# Reshaping a Minibinder Against a NifU-Type Protein

## The sequences and the site

The target is a putative NifU iron-sulfur cluster protein from *Legionella spiritensis*. Every structure and every binding outcome here comes from computation; none has been measured.

Target sequence: MNYNSLLETLFFKPEHVGVPDGSIPLVACSRIRVKKGARFDFCMACEPSGLVKKACFKAYGNPYLVAGLEWLCRQVEGTMILRPFILDHQKLVELLAIPKSRHPDALLIAESYREVLETMKNLLGDKQ

Starting binder, 91 residues: ERRRLLRFILKLAEKVLRKYKGSEDYPKAKRFIEKMIYVLRRYIDGKNEDPDYFIENAVFALGDLESSEGGVDFFDDEDDFDEFYFFFDSD

The starting binder lays two helices, its second and third, across the target. From helix 2, Phe32 sits among target Met1, Tyr3, Glu8, Phe11 and Phe12, while Arg31 forms a salt bridge with Glu8. From helix 3, Tyr53 and Phe60 cover the strand residues around target Tyr60, Asn57 hydrogen-bonds to the target backbone at Ala59 and Gly61, and Asp64 pairs with Arg102. Asp50, in the loop between these helices, pairs with target Lys58.

Each round tests one set of mutations on the parent, meaning the best design so far. The starting binder is the first parent.

## Round 1: Ala29 to Val and Tyr53 to Met

This pair is predicted to strengthen binding, and the design becomes the new parent. On helix 2, Ala29 only grazes target Met1, whereas Val29 rests firmly against it. On helix 3, Met53 keeps all of Tyr53's neighbors: Val17, Lys58, Ala59 and Tyr60. The binder's Phe75 and Asp76 also gain contacts with target Lys36. The larger nonpolar surface of Val29 may help, but the two mutations are not separated.

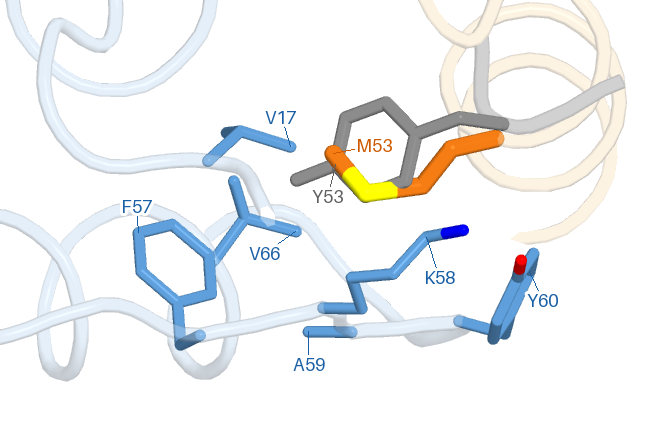
Tyr53 to Met, with the old side chain in gray, the new one in orange and target residues, including Val17, Lys58, Ala59 and Tyr60, in blue. Throughout, dashed lines are the polar contacts of just the one model drawn; the discussion ignores those that don't recur across predictions.

## Round 2: Asp25 to Glu and Met36 to Leu

The calculation sees no real difference, so the parent stays. Both positions are on helix 2. Glu25 retains its acid group and the hydrogen bond to the backbone of target Met1. Met36 touches target Phe12, and Leu36 reaches Phe11 as well. Both swaps are conservative, which probably explains the level result.

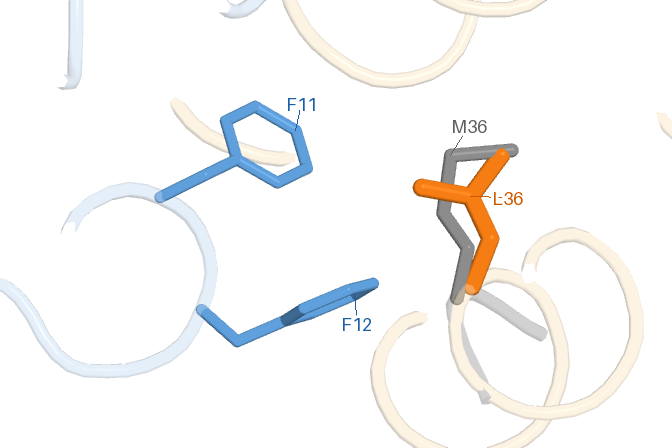
Met36 to Leu beside target Phe11 and Phe12.

## Round 3: Lys28 to Asp, Ala58 to Gly and Ser68 to His

The calculation strongly disfavors this trio, and the parent is kept. Lys28, on helix 2, has no steady contact, and Asp28 merely grazes target Met1. On helix 3, position 58 touches nothing before or after, while His68 gains a hydrogen bond from its backbone to target Ser101. The binder's Asp89 also picks up a salt bridge with Arg39. Against these gains, Phe60 loses Ala38 and Phe75 loses Lys36. Glycine tends to loosen helices, so Gly58 may contribute, but the contacts do not settle the cause.

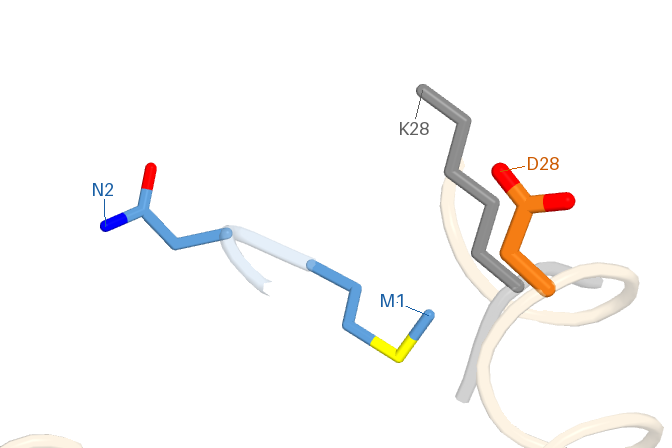
Lys28 to Asp near target Met1 and Asn2.

## Round 4: Phe32 to Trp and Asp64 to Glu

Binding is predicted to weaken greatly, so the parent remains. In the parent, Phe32 on helix 2 fills a space bounded by target Tyr3, Glu8, Phe11 and Phe12, and Asp64 on helix 3 bonds to Tyr3 and Arg102. The model of the mutant is too uncertain to read new contacts from. Tryptophan's extra bulk may not fit where phenylalanine does, though Glu64 could share the blame.

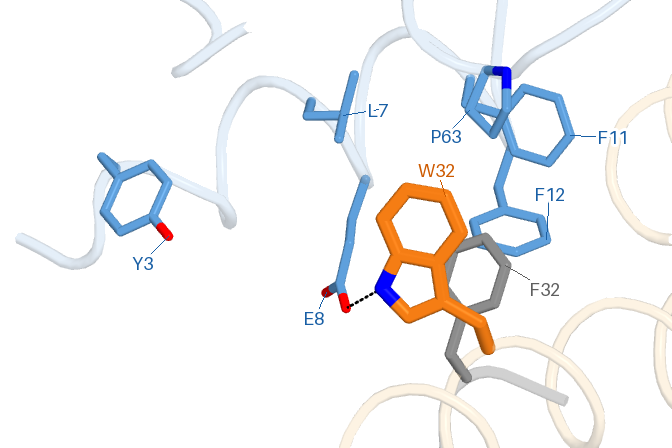
Phe32 to Trp among target residues including Tyr3, Glu8, Phe11 and Phe12.

## Round 5: Glu1 to Gly and Asp50 to Tyr

In the prediction this design finishes level with the parent, which is retained. Residue 1, at the binder's start, makes no steady contact either way. In the loop before helix 3, Asp50 gives up its salt bridge with target Lys58, and Tyr50 lies against Val17, Gly18 and Lys58 instead. Contacts from Phe75 and Asp76 to Lys36 disappear. The aromatic surface of Tyr50 may roughly repay the lost charge pair.

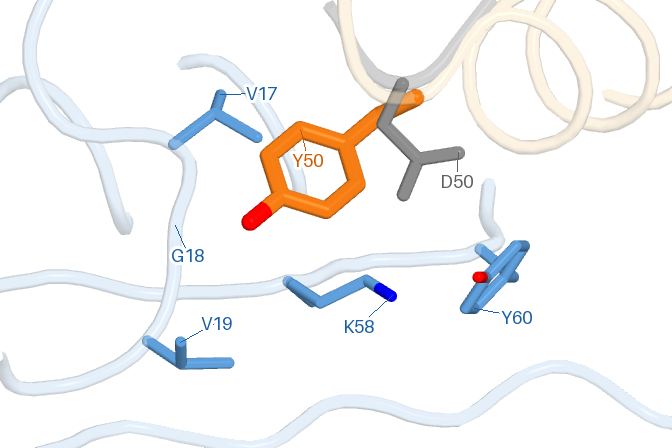
Asp50 to Tyr, with target Val17, Gly18 and Lys58 among the residues drawn.

## Round 6: Ala13 to Gly and Asp50 to Tyr

Again the calculation finds no meaningful change, and the parent carries on. Position 13 is on helix 1, away from the target, and has no steady contact before or after. Tyr50 makes the same exchange as in the previous round, trading a salt bridge with target Lys58 for packing on Val17, Gly18 and Lys58. Phe75 and Asp76 once more let go of Lys36.

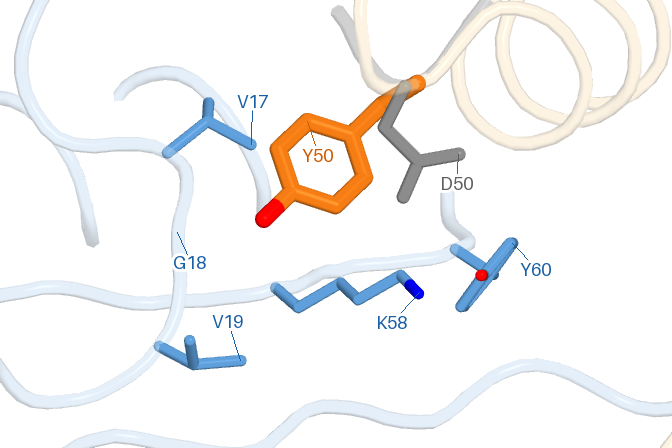
Asp50 to Tyr, seen with target Val17, Gly18, Val19, Lys58 and Tyr60.

## Round 7: Lys35 to Leu, Phe75 to Trp and Asp77 to Phe

This set comes out far behind in the prediction, leaving the parent in place. Leu35, on helix 2, still touches target Phe12, as Lys35 does. In the loop after helix 3, Phe75 contacts Lys36, but Trp75 finds no steady partner, and neither does Phe77. Elsewhere, Glu56 loses its salt bridge with Arg39 and Phe60 its contact with Ala38. The larger Trp75 may be hard to accommodate, but three mutations are mixed here.

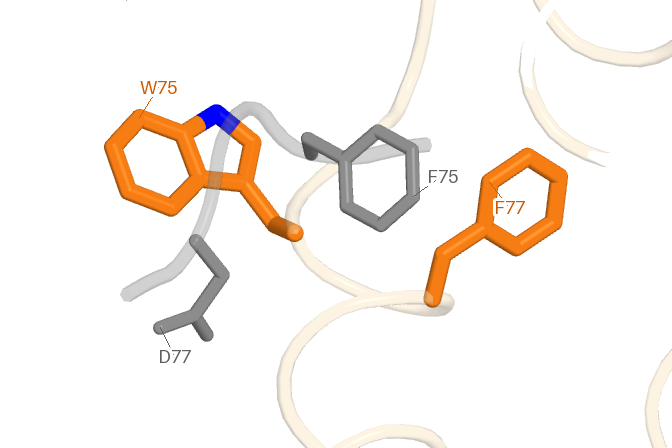
Phe75 to Trp and Asp77 to Phe, with the old binder laid onto the new pose; no target residue is close enough to be drawn.

## Round 8: Phe60 to Leu and Phe75 to Trp

The calculation disfavors this pair by a wide margin, and the parent stands. On helix 3, Phe60 covers target Ala38, Tyr60 and Gly61; Leu60 keeps the last two but misses Ala38. Trp75 again has no steady contact. The salt bridges from Asp50 to Lys58 and from Glu56 to Arg39 also vanish. Leucine's smaller, non-aromatic side chain probably covers this surface less well.

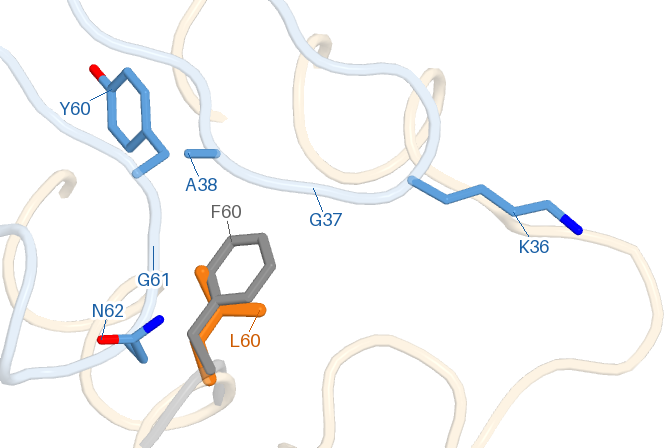
Phe60 to Leu near target residues including Ala38, Tyr60 and Gly61.

## Round 9: Lys28 to Gln and Lys35 to Ser

Much weaker binding is predicted, and the parent is unchanged. Both residues are on helix 2. Gln28 actually gains contact with target Met1, and Ser35 still touches Phe12. The visible losses lie elsewhere: Phe60 from Ala38, and Phe75 from Lys36. Both mutations remove a positive charge, which may matter, but the local contacts do not account for so large a drop.

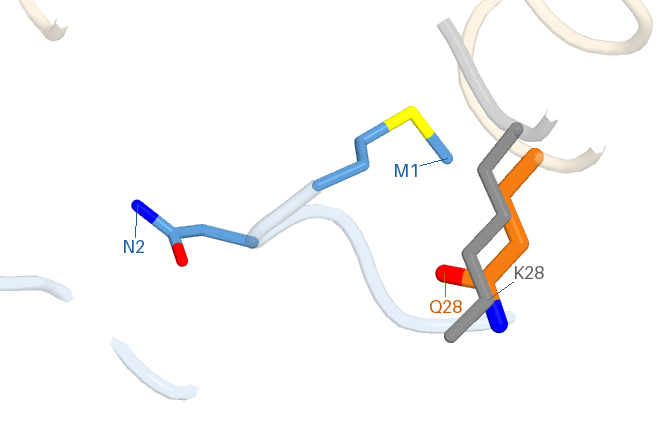
Lys28 to Gln near target Met1 and Asn2.

## Round 10: Val39 to Leu, Ala61 to Glu and Phe81 to Tyr

The prediction puts this design far behind, so the parent is kept. Leu39, on helix 2, holds on to target Phe12. On helix 3, Ala61 rests on Pro63; Glu61 stays there and adds a hydrogen bond to Tyr3, but Asp64 loses its own bond to that tyrosine. Tyr81, on helix 4, drops Phe81's contacts with Lys36 and Gly37. Some contacts appear elsewhere, including a salt bridge from Lys35 to Glu8. A bulky charge in place of a small nonpolar residue may be costly at position 61, though the trio hides which mutation matters.

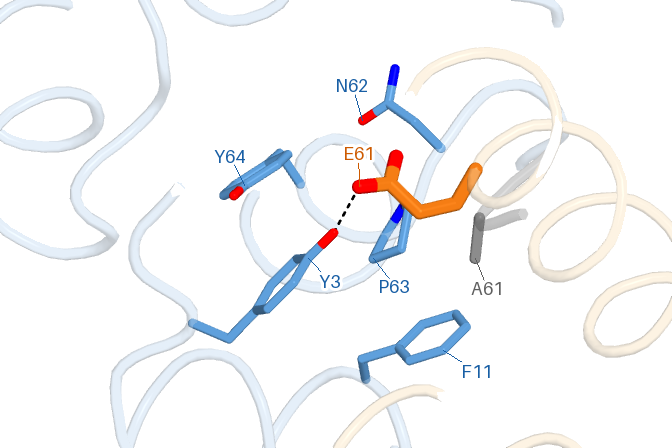
Ala61 to Glu, with target Tyr3 and Pro63 among the residues drawn.

## Round 11: Val29 to Phe, Met53 to Ser and Asp76 to Trp

Binding is predicted to be far weaker, and the parent remains. Before the change, Val29 on helix 2 rests on target Met1, Met53 on helix 3 covers Val17, Lys58, Ala59 and Tyr60, and Asp76 in the following loop bonds through its backbone to Lys36. No trustworthy arrangement emerges for the mutant. Serine is short and polar, so it probably cannot replace methionine's broad nonpolar contact.

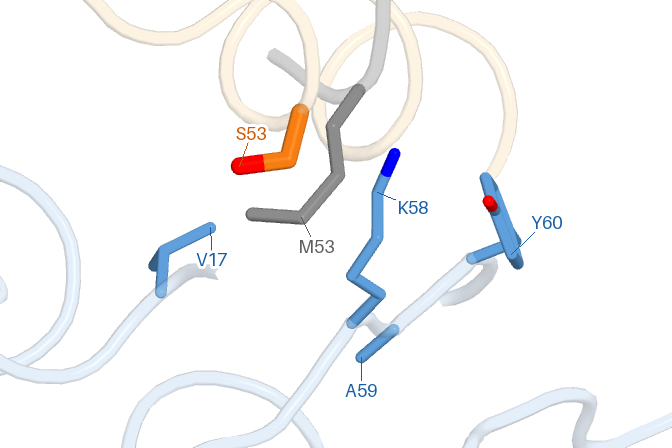
Met53 to Ser beside target Val17, Lys58, Ala59 and Tyr60.

## Round 12: Met36 to Phe and Asn57 to Ser

The calculation turns strongly against this pair, and the parent holds. Met36, on helix 2, touches target Phe12. Asn57, on helix 3, touches Phe11 and uses its side chain to hydrogen-bond to the backbone of Ala59 and Gly61. The mutant's pose is too unsure to show what replaces these contacts. Serine's shorter side chain may fail to reach both backbone partners, but Phe36 could also be responsible.

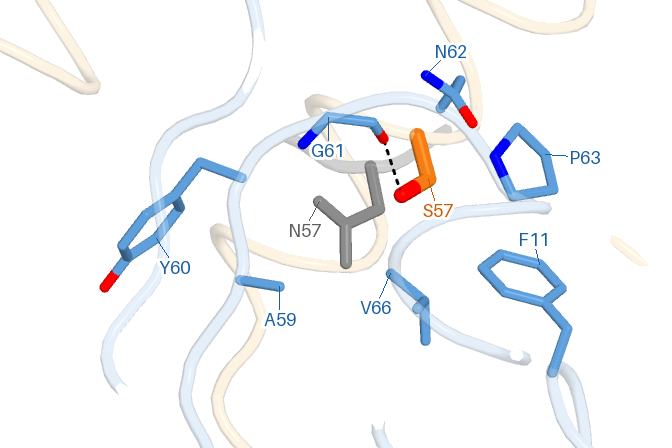
Asn57 to Ser, with target residues including Phe11, Ala59 and Gly61.

## Round 13: Asp50 to Tyr and Ser67 to Glu

This design comes out ahead in the prediction and becomes the new parent. Tyr50 again swaps the salt bridge with target Lys58 for packing on Val17, Gly18 and Lys58. Near the end of helix 3, Ser67 only brushes Arg102, while Glu67 forms a salt bridge with it. The gain comes despite lost contacts to Lys36. Since Tyr50 twice made no difference alongside other mutations, the new pairing of opposite charges is the likelier source, though Glu67 is never tested alone.

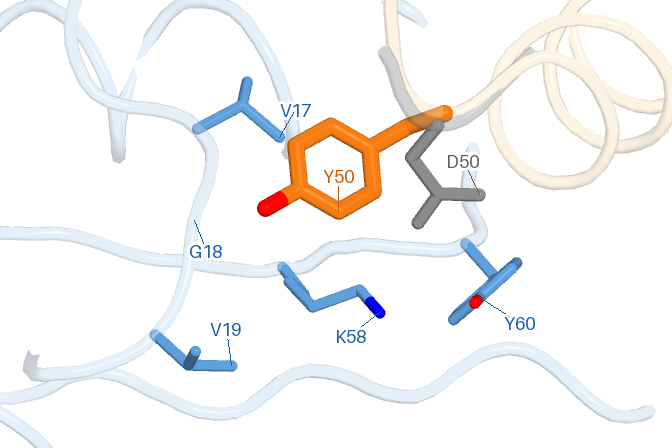
Asp50 to Tyr beside target residues including Val17, Gly18 and Lys58.

## Round 14: Phe32 to Leu and Phe60 to His

A large loss of binding is predicted, and the parent stays. On helix 2, Leu32 touches only target Met1 and Glu8, giving up Tyr3, Phe11 and Phe12. On helix 3, His60 keeps Gly61 but loses Ala38 and Tyr60. A new hydrogen bond from Lys28 to the backbone of Tyr3 does not make up the difference. Both replacements offer less nonpolar aromatic surface, a likely reason for the drop.

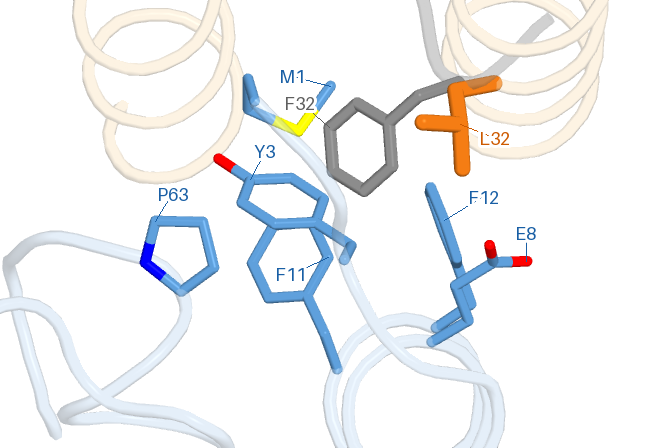
Phe32 to Leu near target residues including Met1, Tyr3, Glu8, Phe11 and Phe12.

## Round 15: Lys28 to Ser and Tyr50 to Asp

The calculation disfavors this design, and the parent continues. Ser28, on helix 2, gains a hydrogen bond to target Asn2, where Lys28 only grazes Met1. In the loop, Asp50 restores the salt bridge with Lys58 but gives up Val17 and Gly18. Val29 and Phe32 both lose Met1. That loss of nonpolar contact may contribute, but the effects of the two mutations cannot be separated.

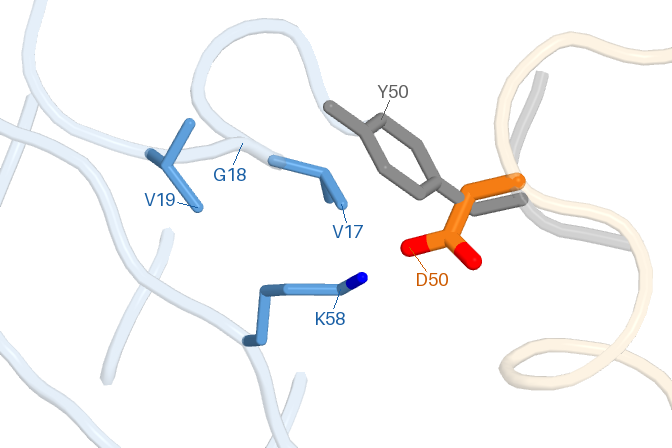
Tyr50 to Asp beside target Val17, Gly18, Val19 and Lys58.

## Round 16: Asp52 to His, Phe54 to Lys and Asp89 to Lys

These mutations fall far behind in the prediction, so the parent is retained. On helix 3, His52 gains contact with target Pro14 and Val17, but Lys54 abandons Phe54's place against Phe11 and Phe12. Position 89, on helix 4, has no steady contact either way. The whole binder shifts: Met53 moves onto Phe11 and Phe12, and Tyr50 leaves its former neighbors for Lys13. A charged lysine is a poor substitute for phenylalanine against two aromatic rings, which probably contributes.

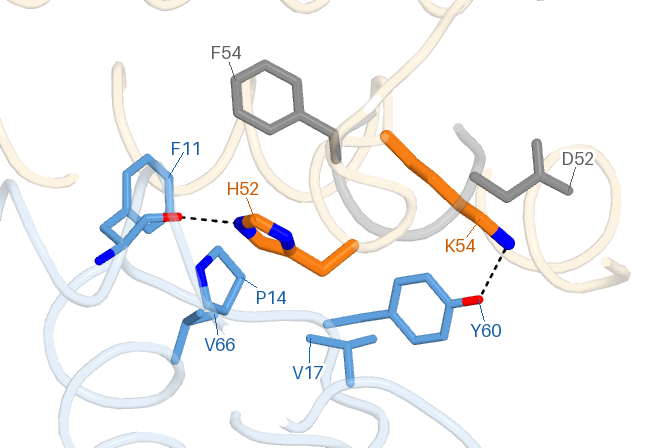
Asp52 to His and Phe54 to Lys, with the old binder laid onto the new pose and target residues including Phe11, Pro14 and Val17.

## Round 17: Leu5 to Val, Lys35 to Arg and Asp77 to Val

Stronger binding is predicted here, and this design becomes the parent. Arg35, on helix 2, keeps Lys35's contact with target Phe12 and adds a salt bridge with Glu8, though it also lies close to the like-charged Lys13. Val5 on helix 1 and Val77 in the loop after helix 3 have no steady contact, like the residues they replace. The new charge pair is the clearest interface explanation, but the other two mutations might also contribute.

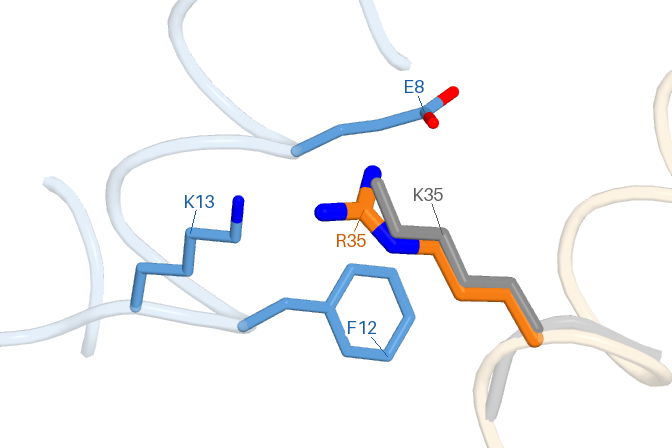
Lys35 to Arg near target Glu8, Phe12 and Lys13.

## Round 18: Asp25 to Glu, Met36 to Leu and Glu56 to Ala

The prediction barely distinguishes this design from the parent, which stays. Glu25 keeps the hydrogen bond to the backbone of target Met1, and Leu36 touches both Phe11 and Phe12. On helix 3, Ala56 still rests on Tyr60 but loses Glu56's salt bridge with Arg39. Phe88 gains a backbone hydrogen bond to that arginine, which may partly compensate, while Asp64 loses contact with Asn62.

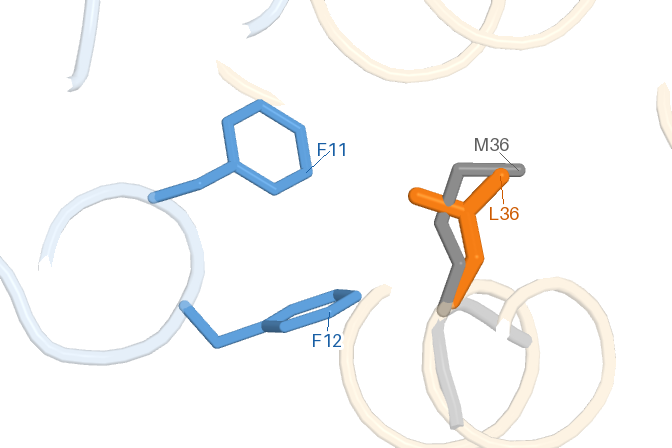
Met36 to Leu beside target Phe11 and Phe12, in the design that also carries Ala56.

## Round 19: Asp25 to Glu and Met36 to Leu

Once more the calculation rates the design about equal to the parent, which is unchanged. On helix 2, Glu25 preserves the hydrogen bond to target Met1's backbone, and Leu36 adds Phe11 to the contact with Phe12. Asp64 again loses Asn62. This is the previous design with Glu56 left intact, and both are level with the parent, so the salt bridge from Glu56 to Arg39 seems to add little by itself.

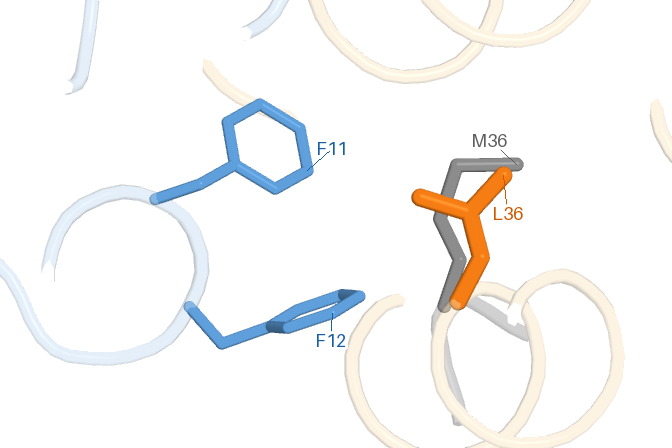
Met36 to Leu beside target Phe11 and Phe12, in the design that keeps Glu56.

## The final design

The best design is the one from Round 17. It is predicted to bind far better than the starting binder and carries seven mutations: Leu5 to Val, Ala29 to Val, Lys35 to Arg, Asp50 to Tyr, Tyr53 to Met, Ser67 to Glu and Asp77 to Val.

Final binder: ERRRVLRFILKLAEKVLRKYKGSEDYPKVKRFIERMIYVLRRYIDGKNEYPDMFIENAVFALGDLEESEGGVDFFDVEDDFDEFYFFFDSD

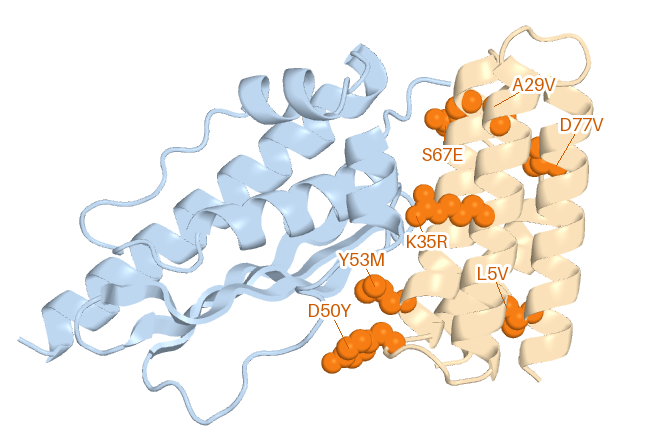
The whole final complex, with the target in pale blue, the binder in pale orange and the side chains that differ from the start as orange spheres.

## What this target favors in a binder

The predictions favor a nonpolar core bordered by well-placed charges. Against target Phe11 and Phe12, keep Phe32 and Phe54 on the binder. Both replacements of Phe32, one larger and one smaller, came with large predicted losses, as did lysine at position 54, always alongside other mutations. Position 36 accepts methionine or leucine equally well.

Over target Ala38, Tyr60 and Gly61, phenylalanine at position 60 is the safest choice; leucine and histidine both appeared in much weaker designs. Position 53 suits a long nonpolar side chain such as methionine, and a short polar serine looks risky. Asn57 is worth keeping for its hydrogen bonds to the target backbone.

At the edges, match charge with charge. An acid at position 67 can pair with target Arg102, and arginine at position 35 can reach Glu8 while still touching Phe12. Leucine and serine at position 35 both appeared in losing designs. Not every salt bridge matters equally, however: losing the one from Glu56 makes little predicted difference, and at position 50 tyrosine can replace the aspartate that pairs with Lys58.

Be wary of replacing Lys28, since all three substitutes came with predicted losses that the contacts do not fully explain. Avoid tryptophan at position 75 too, as both designs carrying it fell far behind. Most of these mutations were tested in combination, so they remain leads for single-mutation tests, and only experiments can show whether any of these designs binds.